The binder covers a stretch of β-sheet and its adjoining loops on a DUF943 family protein from Enterobacteriaceae, a surface where exposed aromatic rings lie among acidic and basic side chains. All structures and binding effects described here are computed, and none has been measured in a laboratory.

Target sequence: MEGEKLRFKKILWLVLSLTIVFFGYVKYRDLQPVKIVAVHPDGPYTDILVKNFPLTDKGRINWWLKNKDILKAKYKLPAPTKDDGFYFIKIWDFGRGYVEDDGYDRLCFDDIKEKNHCIDKAPYLTIRKGKETGLTFFTDQKRYQVDSNGNYKEF

Starting binder, a helical miniprotein of 65 residues: MLEYLKELEKIARENPNEESLTHYRIASEGGEKIPRELQPAVDKAFDELIDEVRELRRKARAAAQ

Computed backbone of the complex, before any changes:
């Protein structure tokens, strides 16, 4: 049983090492500068295309919260409705860039006049402001709501 | 309330336009009346309705050219 004990220890060390490397990589990616490639407004509905967006929910939400002034100044975002202050912003991976509408389920933009006016659907974050619901963030299958103090919690 | 939201979803899927989308949106924002466990389905429906309204608008513009 000496070989089984040694093999188990080697496997344990390998798993620990890979875990450390994995978390290091995730942290490194979340620290990379985000590049806004394009902004496609459609009234209170806006699509933002990005490169290097954070991998974690916390990184994604914090990026939005940290960059609100830049987004307002440069892109006039958010663009809330006058009646009830609603807005809906979705942030997408730019991926391989603009491609043709070839019958697959893609996101296409009317403000681009060229054949290459669509992207593959790879969403990162949705920011929704509703009158009753307030400010809400959506990632893959998690939802976060901002309380009256400006803090956000998963719900 | 939930039956009202389902009726508005049905109307919006049958007649996707800015008006029907807006009616669904406003009703869905009564979040205190929507059970928390149903909120993901409501959010998904809203995403799908937005996509459909945008797709129809895009097709209408293409046909006008």
């Amino acid at each position: 049983m000496e070989g089984e004990k040694l093999r188990f220890k080697k496997i344990l060390w390998l798993v620990l090492s890979l875990t450390i490397v994995f978390f290091g990589y995730v942290k490194y990616r979340d620290l990379q500068p985000v590049k806004i490639v394009a902004v496609h407004p459609d009234g209170p509905y806006t699509d933002i295309l990005v490169k290097n967006f954070p991998l974690t929910d916390k990184g994604r939400i914090n990026w939005w919260l940290k960059n609100k002034d830049i987004l307002k100044a440069k892109y006039k975002l958010p663009a809330p409705t006058k009646d009830d202050g609603f807005y809906f912003i979705k942030i997408w991976d730019f991926g391989r860039g603009y491609v043709e509408d070839d019958g697959y389920d893609r996101l296409c933009f009317d403000d681009i006049k060229e054949k290459n006016h669509c992207i593959d659907k790879a969403p990162y974050l949705t920011i929704r402001k509703g009158k009753e619901t307030g400010l809400t963030f959506f990632t893959d299958q998690k939802r976060y709501q901002v309380d009256s103090n400006g803090n956000y919690k998963e719900f | 309330m939930l039956e009202y939201l389902k009726e508005l979803e049905k109307i919006a899927r049958e007649n996707p336009n800015e008006e029907s989308l807006t009616h669904y949106r406003i009703a869905s924002e009564g979040g205190e009346k929507i059970p928390r466990e149903l909120q993901p389905a409501v959010d998904k429906a809203f995403d799908e309705l937005i996509d459909e309204v945008r797709e129809l608008r895009r097709k209408a513009r293409a046909a006008a050219q």

Each design is made from the parent, the best binder so far, and compared with it.

## Positions 28, 51 and 55

Binder Ser28 hydrogen-bonds to target Arg128, Asp51 pairs with target Lys121, and Glu55 has no steady partner. After Ser28→Ala, Asp51→Glu and Glu55→Arg, is predicted binding up, down or flat?

Flat, so the parent stays. Both interactions disappear, and Glu51 only grazes target Lys90 and Leu107. New contacts, including binder Arg61 with target Asp42, may compensate.

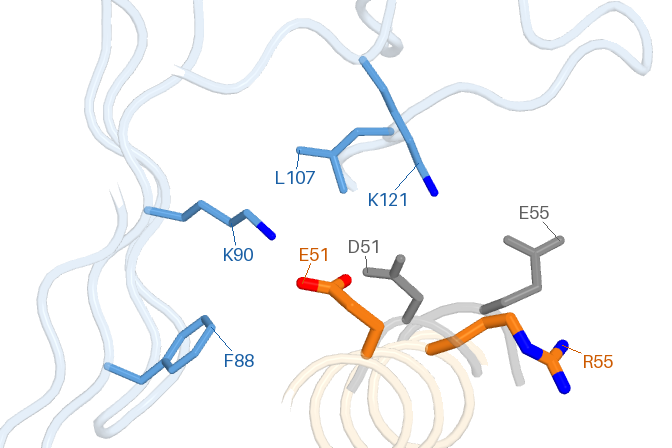
Asp51→Glu and Glu55→Arg near target Lys90, Leu107 and Lys121, with old side chains gray, new ones orange and target residues blue. The close-ups each come from a single predicted structure, whose polar contacts are dashed; the text follows the consensus of the predictions, so the two can differ.

## Position 22

Thr22, on the binder's second helix, makes no lasting contact with the target. Is the Thr22→Asn design predicted to gain or lose affinity?

Likely neither, and the edit is not kept. Asn22 also finds no partner, which probably explains the tie.

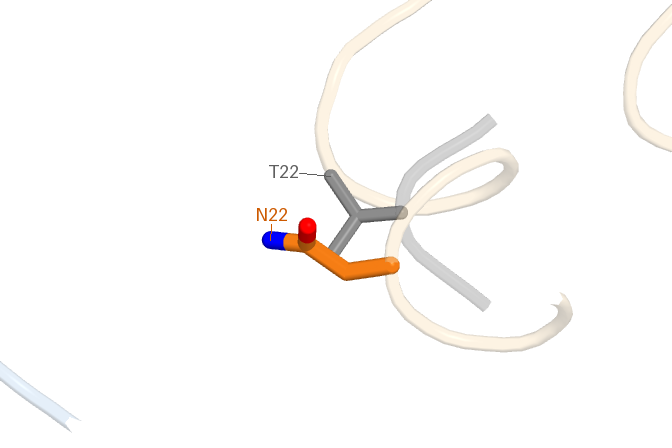
Thr22→Asn, with no target residue near enough to draw.

## Position 47

The binder's Asp47, on its third helix, forms a salt bridge with target Lys90. How does Asp47→Phe stack up against the parent on predicted binding?

Roughly level, so the parent stands. The ring rests against target Phe88 and Phe138, perhaps recovering about as much as the lost bridge supplied.

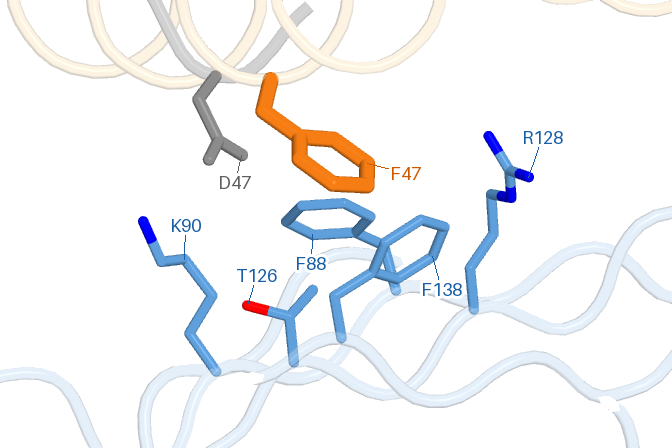
Asp47→Phe beside target Phe88, Lys90 and Phe138.

## Positions 20, 25 and 50

Binder Ser20 has no steady contact, Arg25 pairs with target Asp84 and lies on Phe86, and Ile50 touches target Tyr45 and Phe88. Do Ser20→Asn, Arg25→Phe and Ile50→Val leave modelled binding up, down or flat?

Up, and this design becomes the parent. Phe25 nestles against target Phe86, Arg128 and Gly130, Val50 keeps isoleucine's partners, and Asn20 stays free. Binder Thr22 now hydrogen-bonds to target Tyr45. Aromatic packing plausibly helps, though no edit can be credited alone.

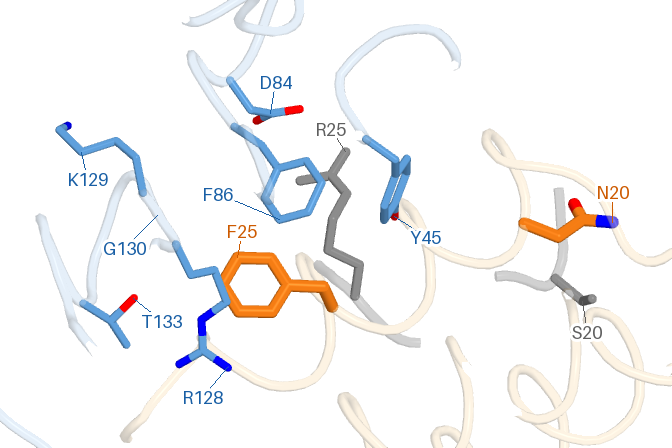
Arg25→Phe and Ser20→Asn, with target Asp84, Phe86, Arg128 and Gly130.

## Positions 29, 54 and 58

Binder Glu29 hydrogen-bonds to the backbone of the target's Lys131–Thr133 loop, while Arg54 and Arg58 pair with target Asp47 and Asp101, respectively. With Glu29→Leu, Arg54→His and Arg58→Lys, does predicted affinity rise or fall?

It is predicted to fall greatly, and the parent stays. The binder can no longer be placed reliably. Leucine cannot make glutamate's hydrogen bonds, and histidine is shorter than arginine and mostly neutral, so either may contribute.

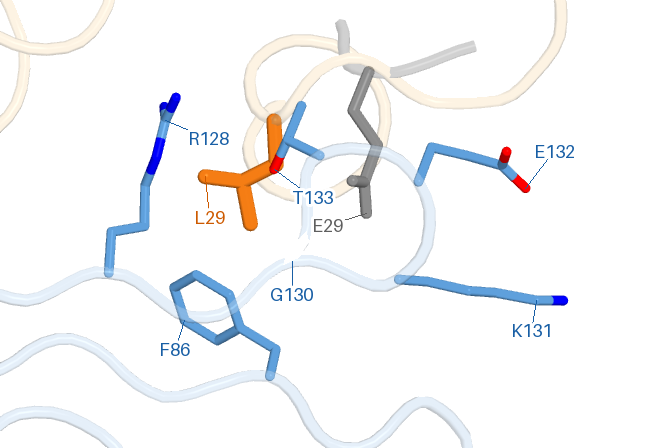
Glu29→Leu beside the target loop from Gly130 to Thr133.

## Position 47 revisited

Binder Asp47 still pairs with target Lys90. How does Asp47→Leu compare with the parent on computed binding?

It comes out ahead and is carried forward. Leu47 lies against target Phe88 and Phe138, suggesting that covering these rings is worth more than the salt bridge. Phenylalanine reaches them without a gain, so leucine may fit better, although the two edits have different parents.

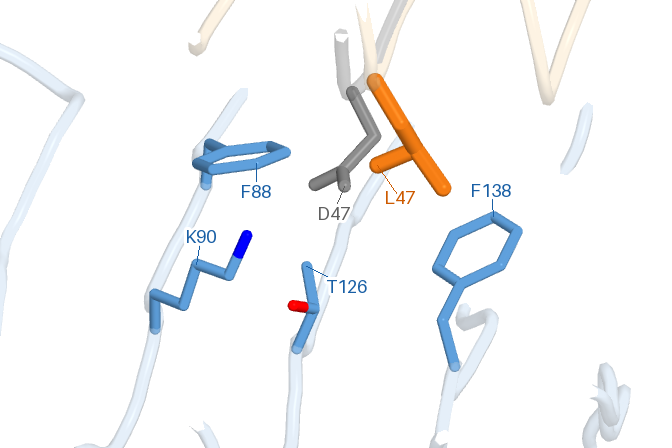
Asp47→Leu near target Phe88, Lys90 and Phe138.

## Positions 29, 54 and 58 revisited

Binder Glu29 still holds the target loop, and Arg54 and Arg58 still meet target Asp47 and Asp101. With Glu29→Tyr, Arg54→Leu and Arg58→Asn, is predicted binding up, down or flat?

Far down, and the edits are dropped. No trustworthy arrangement of the complex emerges. Each edit removes a charge that has a partner, which probably loosens both contacting helices.

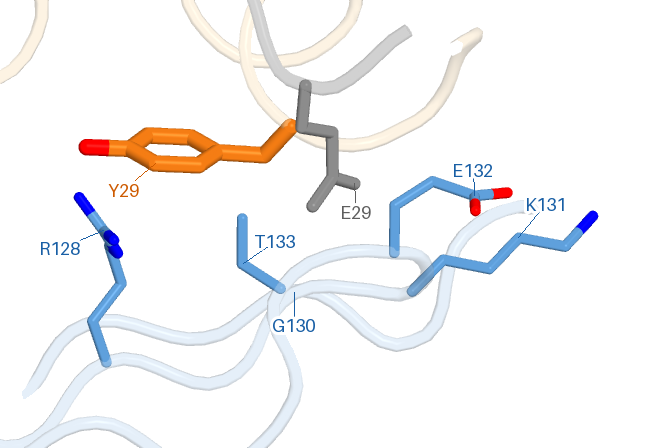
Glu29→Tyr, laid onto the parent's pose, near target Arg128 and Gly130 to Thr133.

## Positions 22, 38 and 51

Binder Thr22 hydrogen-bonds to target Tyr45 and touches Phe86, Leu38 has no steady partner, and Asp51 now pairs with target Lys90. Is a design with Thr22→Asn, Leu38→Glu and Asp51→Glu expected to gain or lose affinity?

A gain is predicted, and the design becomes the parent. The binder shifts: Asn22 hydrogen-bonds to target Asp84, Glu51 reaches target Lys121, and Ile26 settles against target Lys131 and Glu132. Glu38 stays free. The edits at 22 and 51 each appear in an earlier tie, so the benefit may depend on this combination or this parent.

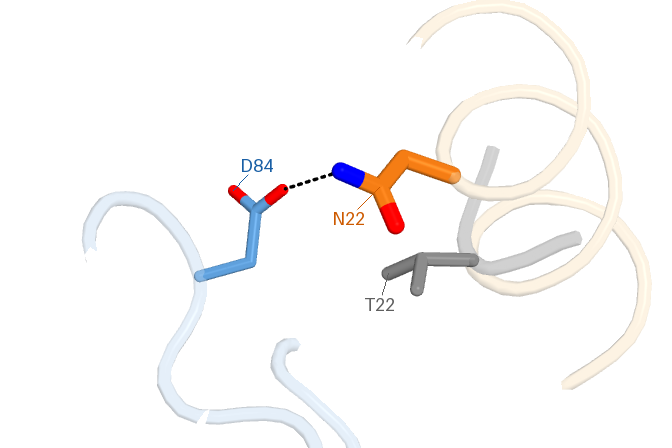
Thr22→Asn beside target Asp84, with the old binder laid onto the new pose.

## Positions 22, 46 and 54

Binder Asn22 bonds to target Asp84, Phe46 lies on target Phe88 and Arg128, and Arg54 bridges target Asp42 and Asp47. Where do Asn22→Tyr, Phe46→Gln and Arg54→His put predicted binding relative to the parent?

Far behind, so none is kept. In a shifted pose, Tyr22 touches target Asp84 without the hydrogen bond, Gln46 hydrogen-bonds to target Arg128, and His54 to target Asp47. These contacts seem a poor exchange for aromatic packing and salt bridges.

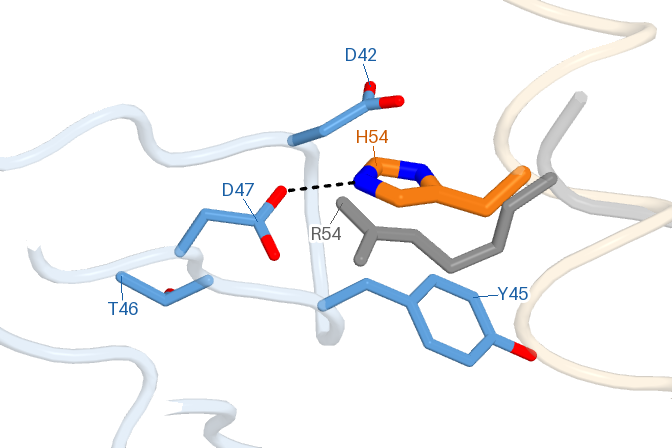
Arg54→His near target Asp42, Tyr45 and Asp47.

## Positions 29, 47 and 58

Binder Glu29 grips the target loop, Leu47 covers target Phe88 and Phe138, and Arg58 now only brushes the area around target Cys108. After Glu29→Leu, Leu47→Trp and Arg58→Ile, is modelled binding up, down or flat?

Sharply down, and the parent remains. The binder's placement is uncertain. Losing Glu29 is again a suspect, though bulky tryptophan may also crowd the interface.

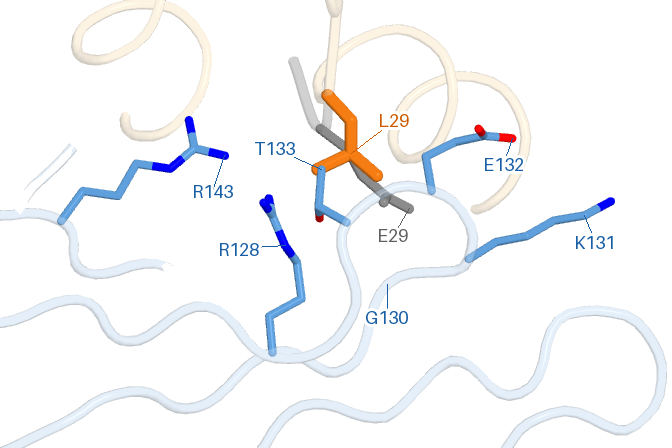
Glu29→Leu, laid onto the parent's pose, with target Gly130 to Thr133 and Arg143.

## Positions 43, 50 and 57

Binder Asp43 pairs with target Arg143, Val50 sits on target Tyr45 and Phe88, and Arg57 skims that tyrosine. Are Asp43→Glu, Val50→Leu and Arg57→Lys predicted to add affinity or cost it?

They are expected to cost a great deal, so they are discarded. Glu43 switches to target Arg128, Leu50 keeps valine's partners, and Lys57 pairs with target Asp42. Binder Asn22 and Ile26 lose their holds on the target, suggesting that even conservative edits on one helix can unsettle the other.

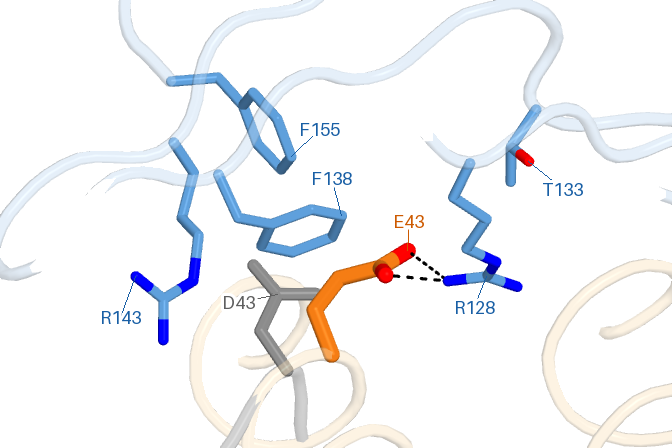
Asp43→Glu among target Arg128, Phe138, Arg143 and Phe155.

## Positions 29, 43 and 50

Binder Glu29 holds the target loop, Asp43 meets target Phe138 and Arg143, and Val50 touches target Tyr45 and Phe88. How does a design with Glu29→Met, Asp43→Glu and Val50→Ile stack up on predicted binding?

Far behind the parent, which stays. There is no dependable pose to inspect, but methionine is unlikely to replace glutamate's hydrogen bonds.

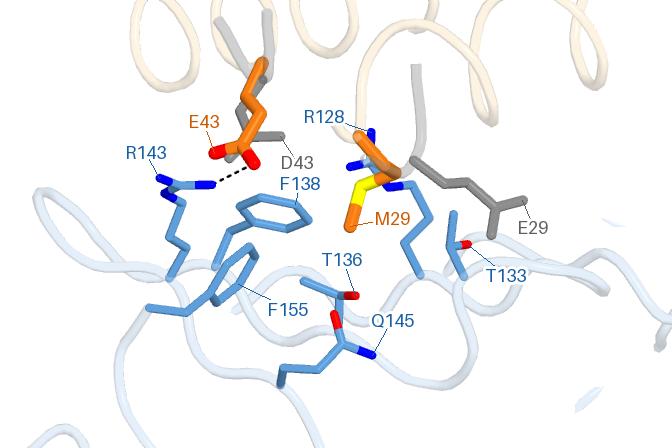
Glu29→Met and Asp43→Glu, with target Arg128, Thr133, Phe138 and Arg143.

## Positions 47, 51 and 53

Binder Leu47 covers target Phe88 and Phe138, Glu51 pairs with target Lys121, and Val53 has no steady contact. Is computed binding up, down or flat after Leu47→Phe, Glu51→Asp and Val53→Ala?

Far down, leaving the parent in place. Phe47 trades target Phe88 for Thr126, the shorter Asp51 loses the salt bridge, and Ala53 just grazes target Tyr45. Altered packing and the missing charge pair may share the blame.

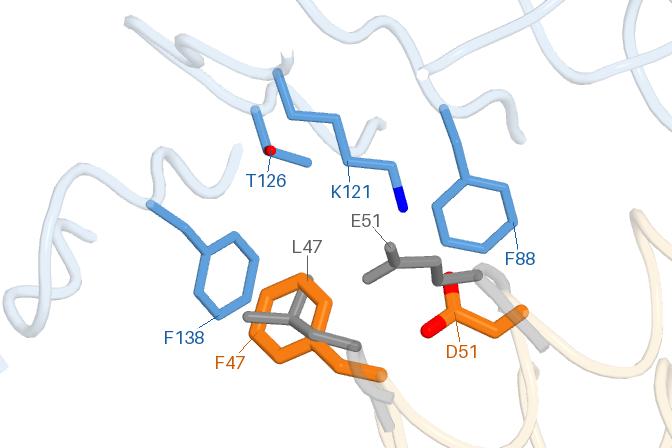
Leu47→Phe and Glu51→Asp, with target Phe88, Lys121, Thr126 and Phe138.

## Positions 18, 54 and 65

Binder Glu18 lightly touches target Thr81, Arg54 bridges target Asp42 and Asp47, and Gln65 brushes target Asp110 and Lys113. Should Glu18→Met, Arg54→Gly and Gln65→Arg be expected to gain or lose affinity?

A large loss is expected, and the parent stays. The binder moves, with Met18 against target Asp42, Pro44 and Tyr45, and Arg65 bonded to the backbone of target Asp110 but near the like-charged Lys113. Gly54 has no partner and may also weaken its helix, a plausible part of the loss.

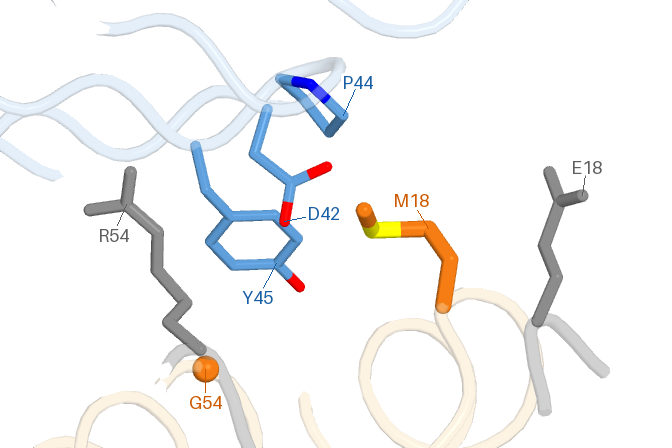
Glu18→Met and Arg54→Gly near target Asp42, Pro44 and Tyr45, with the old binder laid onto the new pose.

## Positions 25, 43 and 65

Binder Phe25 rests on target Phe86, Asp43 pairs with target Arg143, and Gln65 skims target Asp110 and Lys113. How do Phe25→Ile, Asp43→His and Gln65→Met fare against the parent in predicted binding?

They fall far behind and are not kept. No clear binding mode appears, so lost ring packing and a lost salt bridge are only possible explanations.

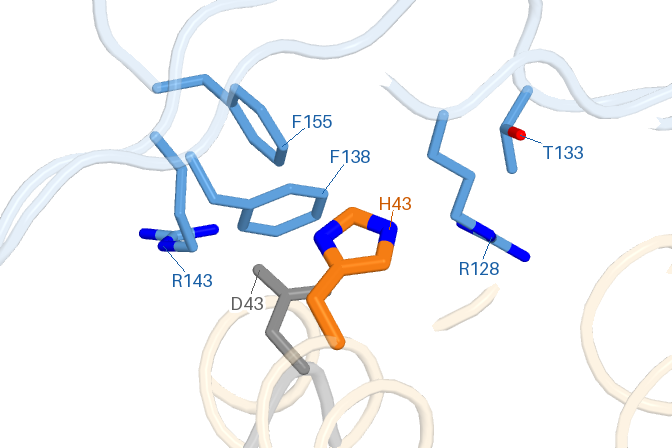
Asp43→His near target Arg128, Phe138 and Arg143.

## Positions 25, 36 and 47

Binder Phe25 touches target Phe86, Arg36 lies along target Phe155, and Leu47 covers target Phe88 and Phe138. With Phe25→Arg, Arg36→Pro and Leu47→Asp, is modelled binding up, down or flat?

Steeply down, so the parent holds. Arg25 regains its bridge to target Asp84 while binder Asn22 loses that partner. Pro36 makes no steady contact, and the new Asp47 scarcely reaches target Phe88 and Lys90. Uncovering the aromatic surface probably contributes.

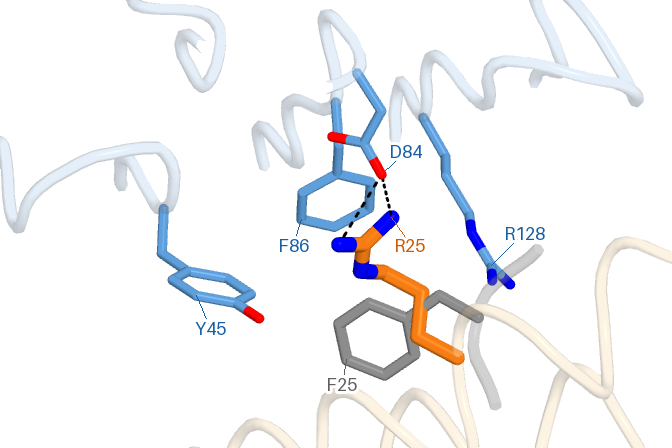
Phe25→Arg beside target Asp84 and Phe86.

## Position 29

Binder Glu29 hydrogen-bonds to the backbone of target Lys131, Glu132 and Thr133, and to the Thr133 side chain. Is a design with Glu29→Leu alone predicted to gain or lose affinity?

A heavy loss is predicted, and the parent is retained. This single edit leaves the binder without a reliable pose. The carboxylate appears to anchor the loop by accepting hydrogen bonds, which fits the losses in designs carrying tyrosine or methionine here too.

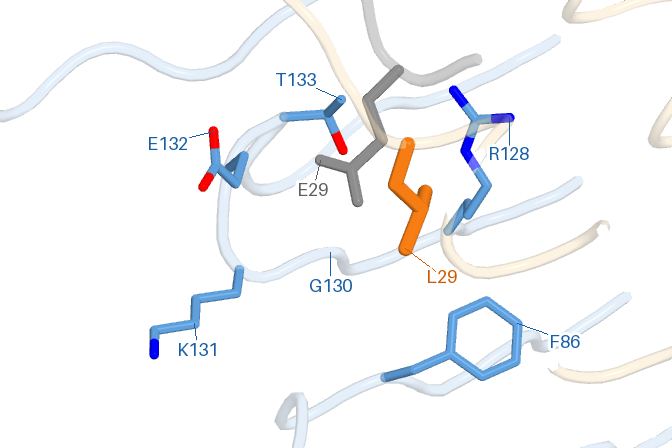
Glu29→Leu beside target Lys131, Glu132 and Thr133.

## What the target wants

The best design carries Ser20→Asn, Thr22→Asn, Arg25→Phe, Leu38→Glu, Asp47→Leu, Ile50→Val and Asp51→Glu. It is predicted to bind far better than the start, with a confidently modelled interface.

Its sequence: MLEYLKELEKIARENPNEENLNHYFIASEGGEKIPREEQPAVDKAFLELVEEVRELRRKARAAAQ

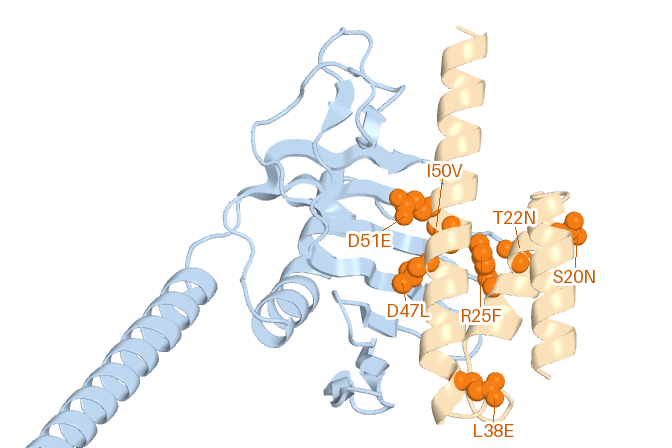
The final complex, with the target pale blue, the binder pale orange and side chains that differ from the start as orange spheres.

The predictions favor a nonpolar center, with binder Phe25, Phe46, Leu47 and Val50 covering target Tyr45, Phe86, Phe88 and Phe138. Among the kept edits, only leucine at 47 shows a benefit on its own.

Around that center they favor well-matched polar groups, most clearly binder Glu29 against the target's Lys131–Thr133 loop. Evidence from combined edits also supports binder Asn22 facing target Asp84, Asp43 facing target Arg143, Glu51 reaching target Lys121, and Arg54 spanning target Asp42 and Asp47.

The predictions argue against replacing Glu29 with a nonpolar or aromatic residue and, less directly, against removing the charge at binder position 54 or returning one to 47. Larger side chains at 47 and 50 show no advantage, and new contacts elsewhere appear not to pay when they pull binder Asn22 and Ile26 from their partners on the target's loops.